# Antibody Fv design against a STAS domain-containing protein

Target, a STAS domain-containing protein from the TACK group: MSERRKVLIDVFPTGICGCGQRQSENIELFNLMREVKRDFEGKVELNIMDYGTHIDEALLRLNQILEASGKGRLIELGLGAQLFRSLIPLIAINGKIAFTTSVPSKEALYAKIREALMT

Starting Fv, heavy chain (HC) and light chain (LC), each numbered sequentially: VH: QVQLVQSGGGVVQPRRSLRLSCAASGFNFSVFAMHWVRQAPGKGLEWVAVIRALGKIKYYADSVKGRFTVSRDNSKNTLYLQMNSLRAEDTSVYYCAREKPFSISPNGPGSYFDTWGQGTLVTVSS VL: QPVLTQPPSASGSPGQRVTISCSGSSSNIGSSEVNWYQQLPGTAPKLLIYSNDLRASGVPDRFSGSKSGTSASLAISGLQSEDEAVYYCAAPDSSLNYAEVFGGGTKLTVL

All structures and outcomes here come from a predictive model, and real binding may differ.

## HC serine 30 to asparagine, HC serine 105 to threonine

With both changes, predicted binding drops below that of the starting sequence, which stays the working design. In CDR-H1, HC Ser30 grazes target Leu60 and Gln64, while asparagine reaches only Leu60. HC Thr105 brushes target Phe30 just as serine does. Elsewhere, HC Arg52 stops resting against target His54.

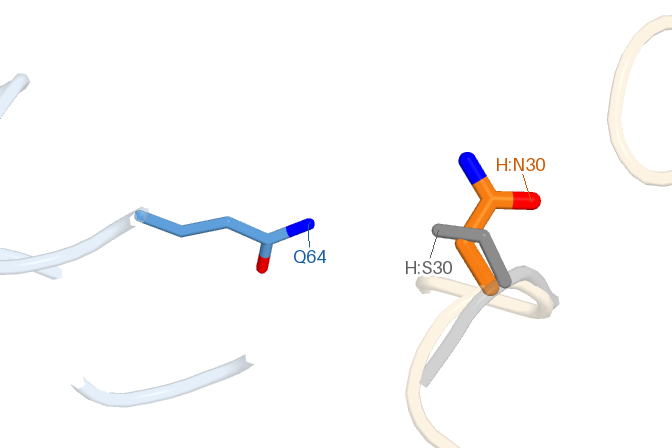
HC serine 30 to asparagine beside target Gln64, with the old side chain gray, the new one orange and target residues blue. Each close-up shows one of several predicted models, with close polar atoms joined by dashes; only those that persist from model to model count as bonds in the text.

## HC serine 103 to threonine, HC isoleucine 104 to leucine

For this CDR-H3 variant, predicted affinity stays about level, and the working design is unchanged. HC Thr103 keeps serine's faint contact with target Phe30 and Ile48. HC Leu104 lies against target Phe30 and Arg34 but misses Ile48, which isoleucine reaches. HC Arg52 again loses its His54 contact, so that loss probably costs little.

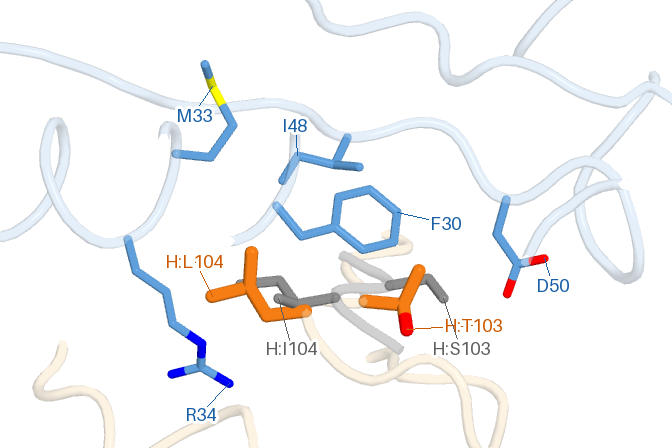
HC serine 103 to threonine and isoleucine 104 to leucine, with target Phe30, Arg34 and Ile48.

## HC arginine 52 to glutamate, HC isoleucine 104 to leucine, HC serine 105 to alanine

Computed against the working design, these changes are strongly negative for binding and are discarded. The model finds no reliable placement for the variant. In CDR-H2, HC Arg52 forms a salt bridge with target Glu57 and hydrogen-bonds to the Thr53 backbone. Glutamate would put like charges together, making it the likeliest cause, though it is not tested alone.

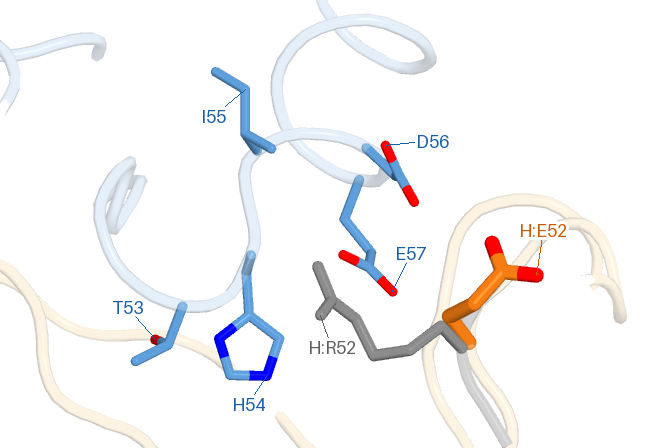
HC arginine 52 to glutamate near target Thr53 and Glu57, overlaid on the earlier pose.

## HC serine 103 to threonine, HC isoleucine 104 to methionine, HC proline 109 to alanine

With these changes in place, the target is predicted to be engaged better, and the variant becomes the working design. HC Thr103 now sits against target Asp50. HC Met104 keeps target Arg34 and Ile48 and trades Phe30 for Met33; its flexible chain may suit this pocket between helix and strand. HC Ala109 touches target Thr53 less than proline does, and HC Lys100 loses a hydrogen bond to the target Leu46 backbone.

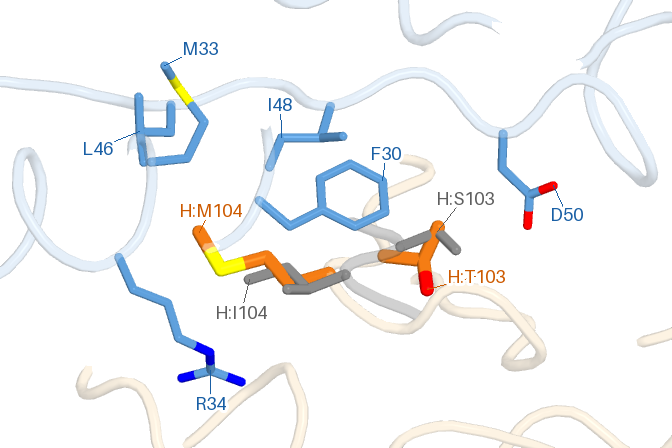
HC isoleucine 104 to methionine and serine 103 to threonine, with target Met33, Arg34, Ile48 and Asp50.

## HC arginine 52 to asparagine, HC threonine 103 to aspartate, LC leucine 54 to arginine

With this trio, binding drops sharply, per the model, and none is kept. The complex is too uncertain to interpret, but each change looks electrostatically unfavorable. HC Asn52 cannot form a salt bridge with target Glu57, HC Asp103 would face target Asp50, and LC Arg54 in CDR-L2 would face target Lys37.

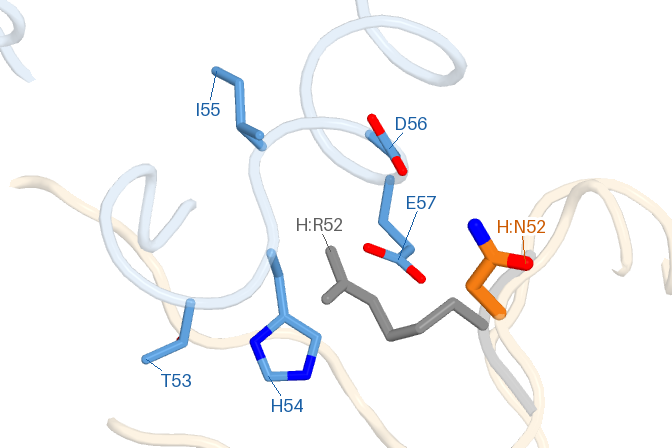
HC arginine 52 to asparagine near target His54 and Glu57, overlaid on the earlier pose.

## HC isoleucine 57 to lysine, LC proline 92 to leucine

For this variant, expected affinity rises, and both changes carry forward. HC Ile57 only skims target Asp56, whereas lysine forms a salt bridge with it, plausibly suiting this acidic stretch of helix. LC Leu92 in CDR-L3 lightly touches target Thr53 and His54, where proline has no lasting contact. HC Asn107 also gains a hydrogen bond to target Gln23.

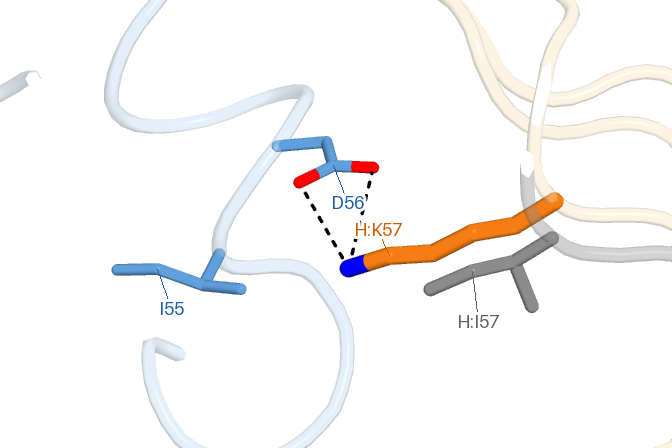
HC isoleucine 57 to lysine, with target Ile55 and Asp56.

## HC leucine 54 to phenylalanine, HC arginine 98 to glycine, HC tyrosine 112 to tryptophan

The computed outcome is strongly negative for binding, so the working design stands. No dependable complex emerges. HC Leu54 nestles against target Asp56 and Leu60, where a ring may not fit. HC Arg98 and Tyr112 have only marginal target contacts here, but replacing them could disturb the shape of CDR-H3.

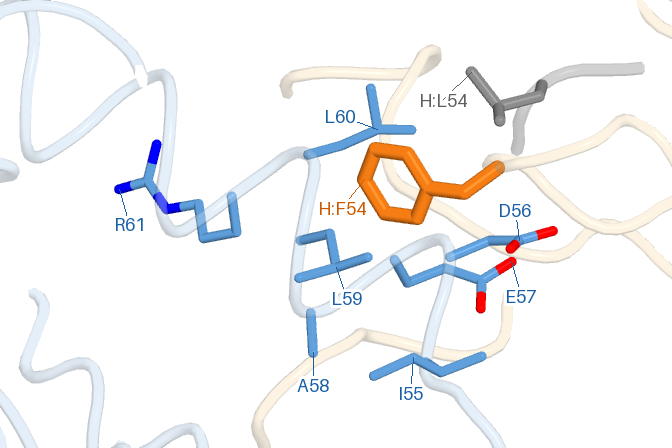
HC leucine 54 to phenylalanine near target Asp56 and Leu60, overlaid on the earlier pose.

## HC serine 30 to glutamate, HC serine 111 to glycine

With this pair in place, modelled engagement improves, giving a new working design. HC Glu30 hydrogen-bonds to target Gln64, perhaps because it reaches farther than serine or asparagine. HC Gly111, like serine, only brushes target His54. HC Pro101 gains a backbone hydrogen bond with target Ile48 and contact with Met49. HC Val31 meets target Arg61, while HC Pro106 leaves target Ile27.

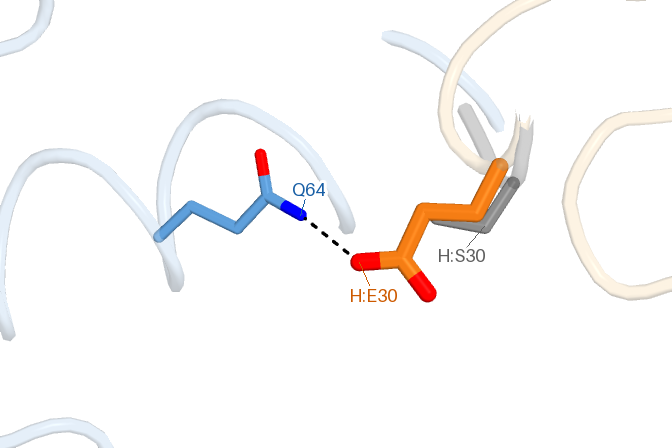
HC serine 30 to glutamate, with target Gln64.

## HC asparagine 107 to serine, HC phenylalanine 113 to leucine, LC leucine 54 to aspartate

With these changes, predicted binding drops, and they are set aside. Neither HC position holds a steady target contact before or after. LC Asp54 adds a salt bridge to leucine's contact with target Lys37, and LC Tyr50 gains a hydrogen bond there. However, LC Asp53 loses its salt bridge with target Arg34, and LC Arg55 its backbone hydrogen bond to Lys37, which may offset the gains.

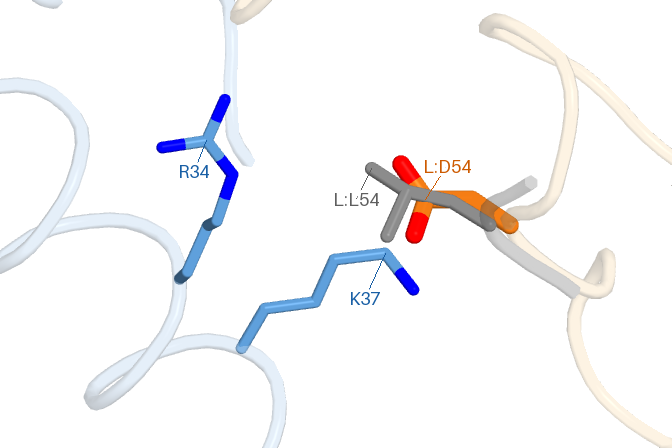
LC leucine 54 to aspartate, with target Arg34 and Lys37.

## HC asparagine 28 to glutamate, LC leucine 54 to tyrosine

For this variant, predicted affinity falls steeply, and the working design remains. HC Glu28 still hydrogen-bonds to target Gln64 and LC Tyr54 still lies against target Lys37, so local contacts do not explain the fall. Despite new hydrogen bonds elsewhere, HC Arg98 loses its salt bridge with target Glu45, HC Thr103 its backbone pairing with Ile48, and HC Val31 its Arg61 contact.

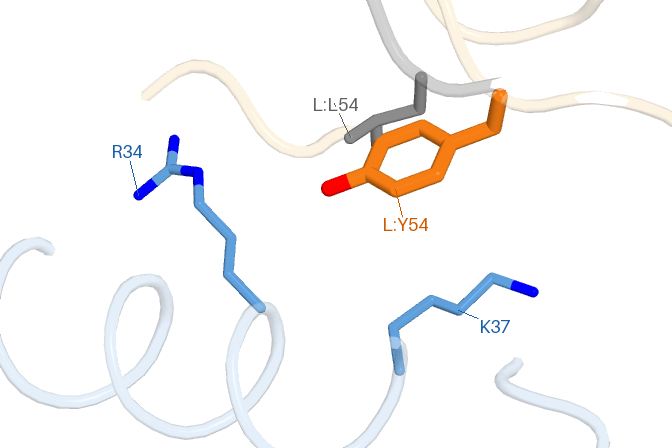
LC leucine 54 to tyrosine, with target Arg34 and Lys37.

## HC glycine 108 to glutamate, LC leucine 54 to aspartate

Computed against the working design, the pair is negative for binding and is not adopted. HC Glu108 loses glycine's slight contact with target Asp50. LC Asp54 again pairs with target Lys37, and LC Asp53 and Arg55 lose the same interactions as before. HC Met104 gains a backbone hydrogen bond to target Arg34.

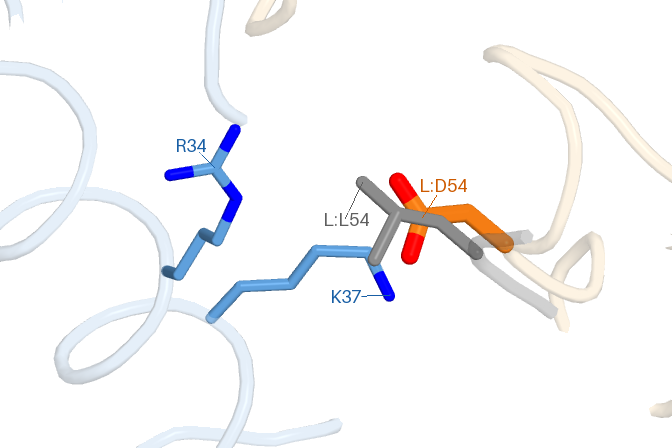
LC leucine 54 to aspartate beside target Arg34 and Lys37.

## HC glutamate 99 to leucine, HC glycine 108 to glutamate, LC leucine 54 to aspartate

With all three in place, the target is predicted to be engaged better, and this becomes the working design. Only HC Leu99 separates it from the previous variant, so that change makes the difference in this background.

HC Leu99 gives up glutamate's hydrogen bond to target His54, yet HC Ala33 and Arg52 close in on target Glu57, and HC Pro101 pairs backbones with target Asp50. Removing a negative charge may let the loops settle nearer this acidic surface. That apparently outweighs lost links from HC Val31, Arg52 and Arg98 to target Arg61, Thr53 and Glu45, respectively. LC Asp54 bridges to target Lys37, and HC Glu108 grazes target Asp50.

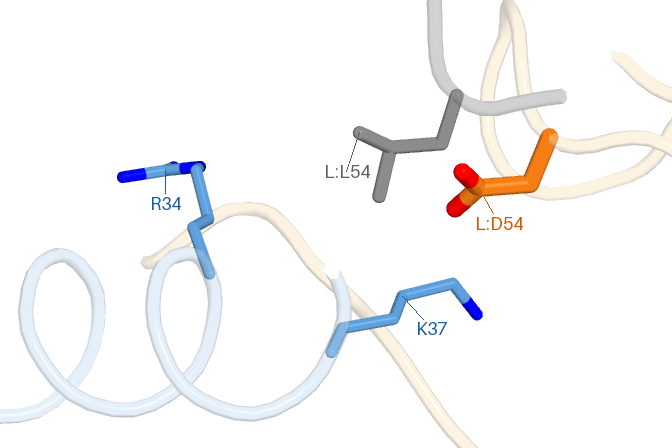
LC leucine 54 to aspartate, shown with target Arg34 and Lys37.

## HC valine 31 to asparagine, HC lysine 57 to arginine, HC proline 101 to threonine

With this set, binding drops, per the model, and it is not kept. HC Asn31 trades hydrophobic contact with target Leu60 for a hydrogen bond to Gln64, while HC Asn28 loses its own. HC Arg57 preserves the salt bridge with target Asp56. HC Thr101 touches target Glu57 but loses Met49 and the backbone bond with Asp50, suggesting that proline's rigidity helps align the loop.

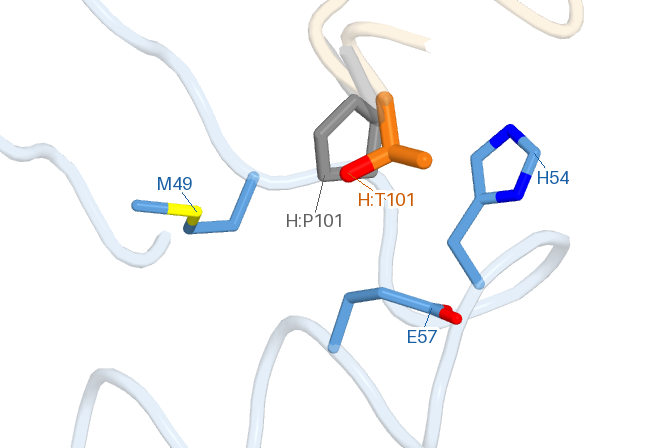
HC proline 101 to threonine, with target Met49, His54 and Glu57.

## HC phenylalanine 102 to glutamate, HC methionine 104 to leucine

For this variant, expected affinity falls, leaving the working design in place. HC Phe102 covers target Asn47, Ile48 and Met49; glutamate loses Met49 and probably suits this largely nonpolar patch poorly. HC Leu104 keeps target Ile48 and the backbone hydrogen bond to Arg34, but exchanges Leu46 for Lys37.

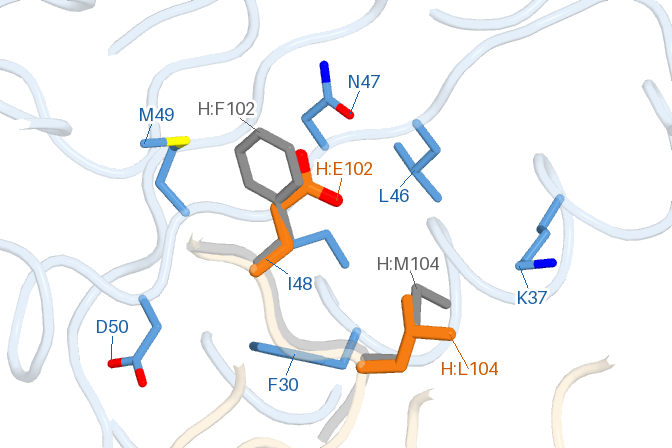
HC phenylalanine 102 to glutamate and methionine 104 to leucine, with target Lys37, Leu46, Ile48 and Met49.

## HC arginine 52 to tryptophan, HC proline 101 to asparagine

The computed outcome is strongly negative for binding, and both changes are discarded. The model cannot place the variant with confidence. HC Trp52 removes the charge that pairs with target Glu57, and HC Asn101 removes the ring lying against target Met49 and His54. Either could contribute.

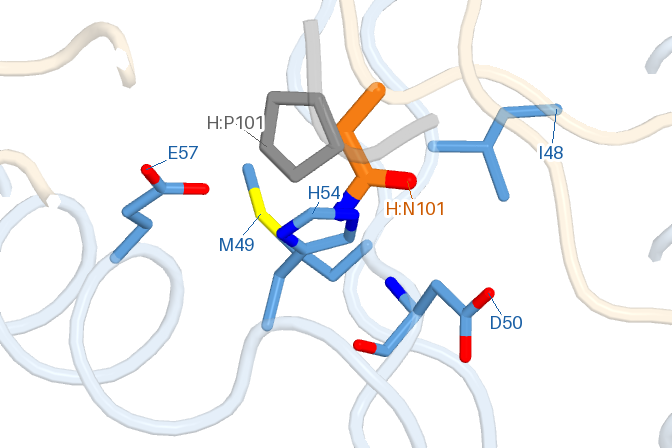
HC proline 101 to asparagine, with target Met49, Asp50 and His54.

## The resulting design and the target's preferences

The best design overall combines HC Glu30, Lys57, Leu99, Thr103, Met104, Glu108, Ala109 and Gly111 with LC Asp54 and Leu92. It is predicted to bind far better than the start, with a confidently modelled interface.

Final sequence: VH: QVQLVQSGGGVVQPRRSLRLSCAASGFNFEVFAMHWVRQAPGKGLEWVAVIRALGKKKYYADSVKGRFTVSRDNSKNTLYLQMNSLRAEDTSVYYCARLKPFTMSPNEAGGYFDTWGQGTLVTVSS VL: QPVLTQPPSASGSPGQRVTISCSGSSSNIGSSEVNWYQQLPGTAPKLLIYSNDDRASGVPDRFSGSKSGTSASLAISGLQSEDEAVYYCAALDSSLNYAEVFGGGTKLTVL

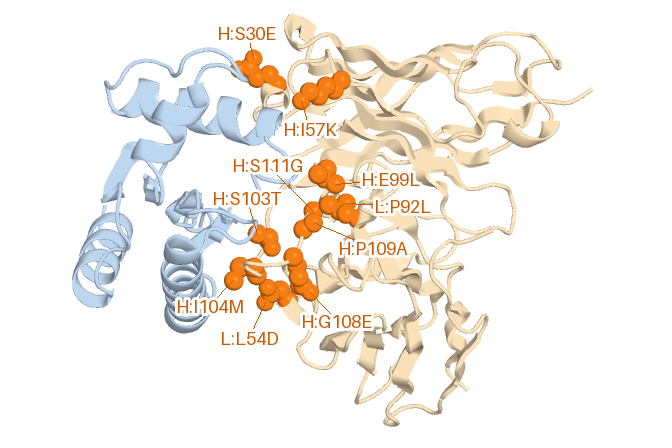
The final complex, with the target pale blue, the Fv pale orange and changed side chains as orange spheres.

The predictions favor positive charges facing the target's acidic residues: HC Arg52 at Glu57, HC Lys57 at Asp56 and HC Lys100 at Glu45. They also favor CDR-H3 running along target Leu46 to Asp50, with HC Pro101 and Thr103 pairing backbones and HC Phe102 and Met104 supplying nonpolar cover. Aliphatic HC Val31 and Leu54 meet target Leu60, and polar HC Asn28 and Glu30 hydrogen-bond to Gln64. LC Tyr50 and Asp54 hold target Lys37, although the aspartate appears in an improved variant only alongside HC Leu99.

The predictions argue against replacing HC Arg52 or Pro101, charging HC position 102, or keeping glutamate at HC position 99 in this final background. Most of this evidence comes from combined changes, and a new salt bridge or hydrogen bond is worth weighing against the contacts lost around it.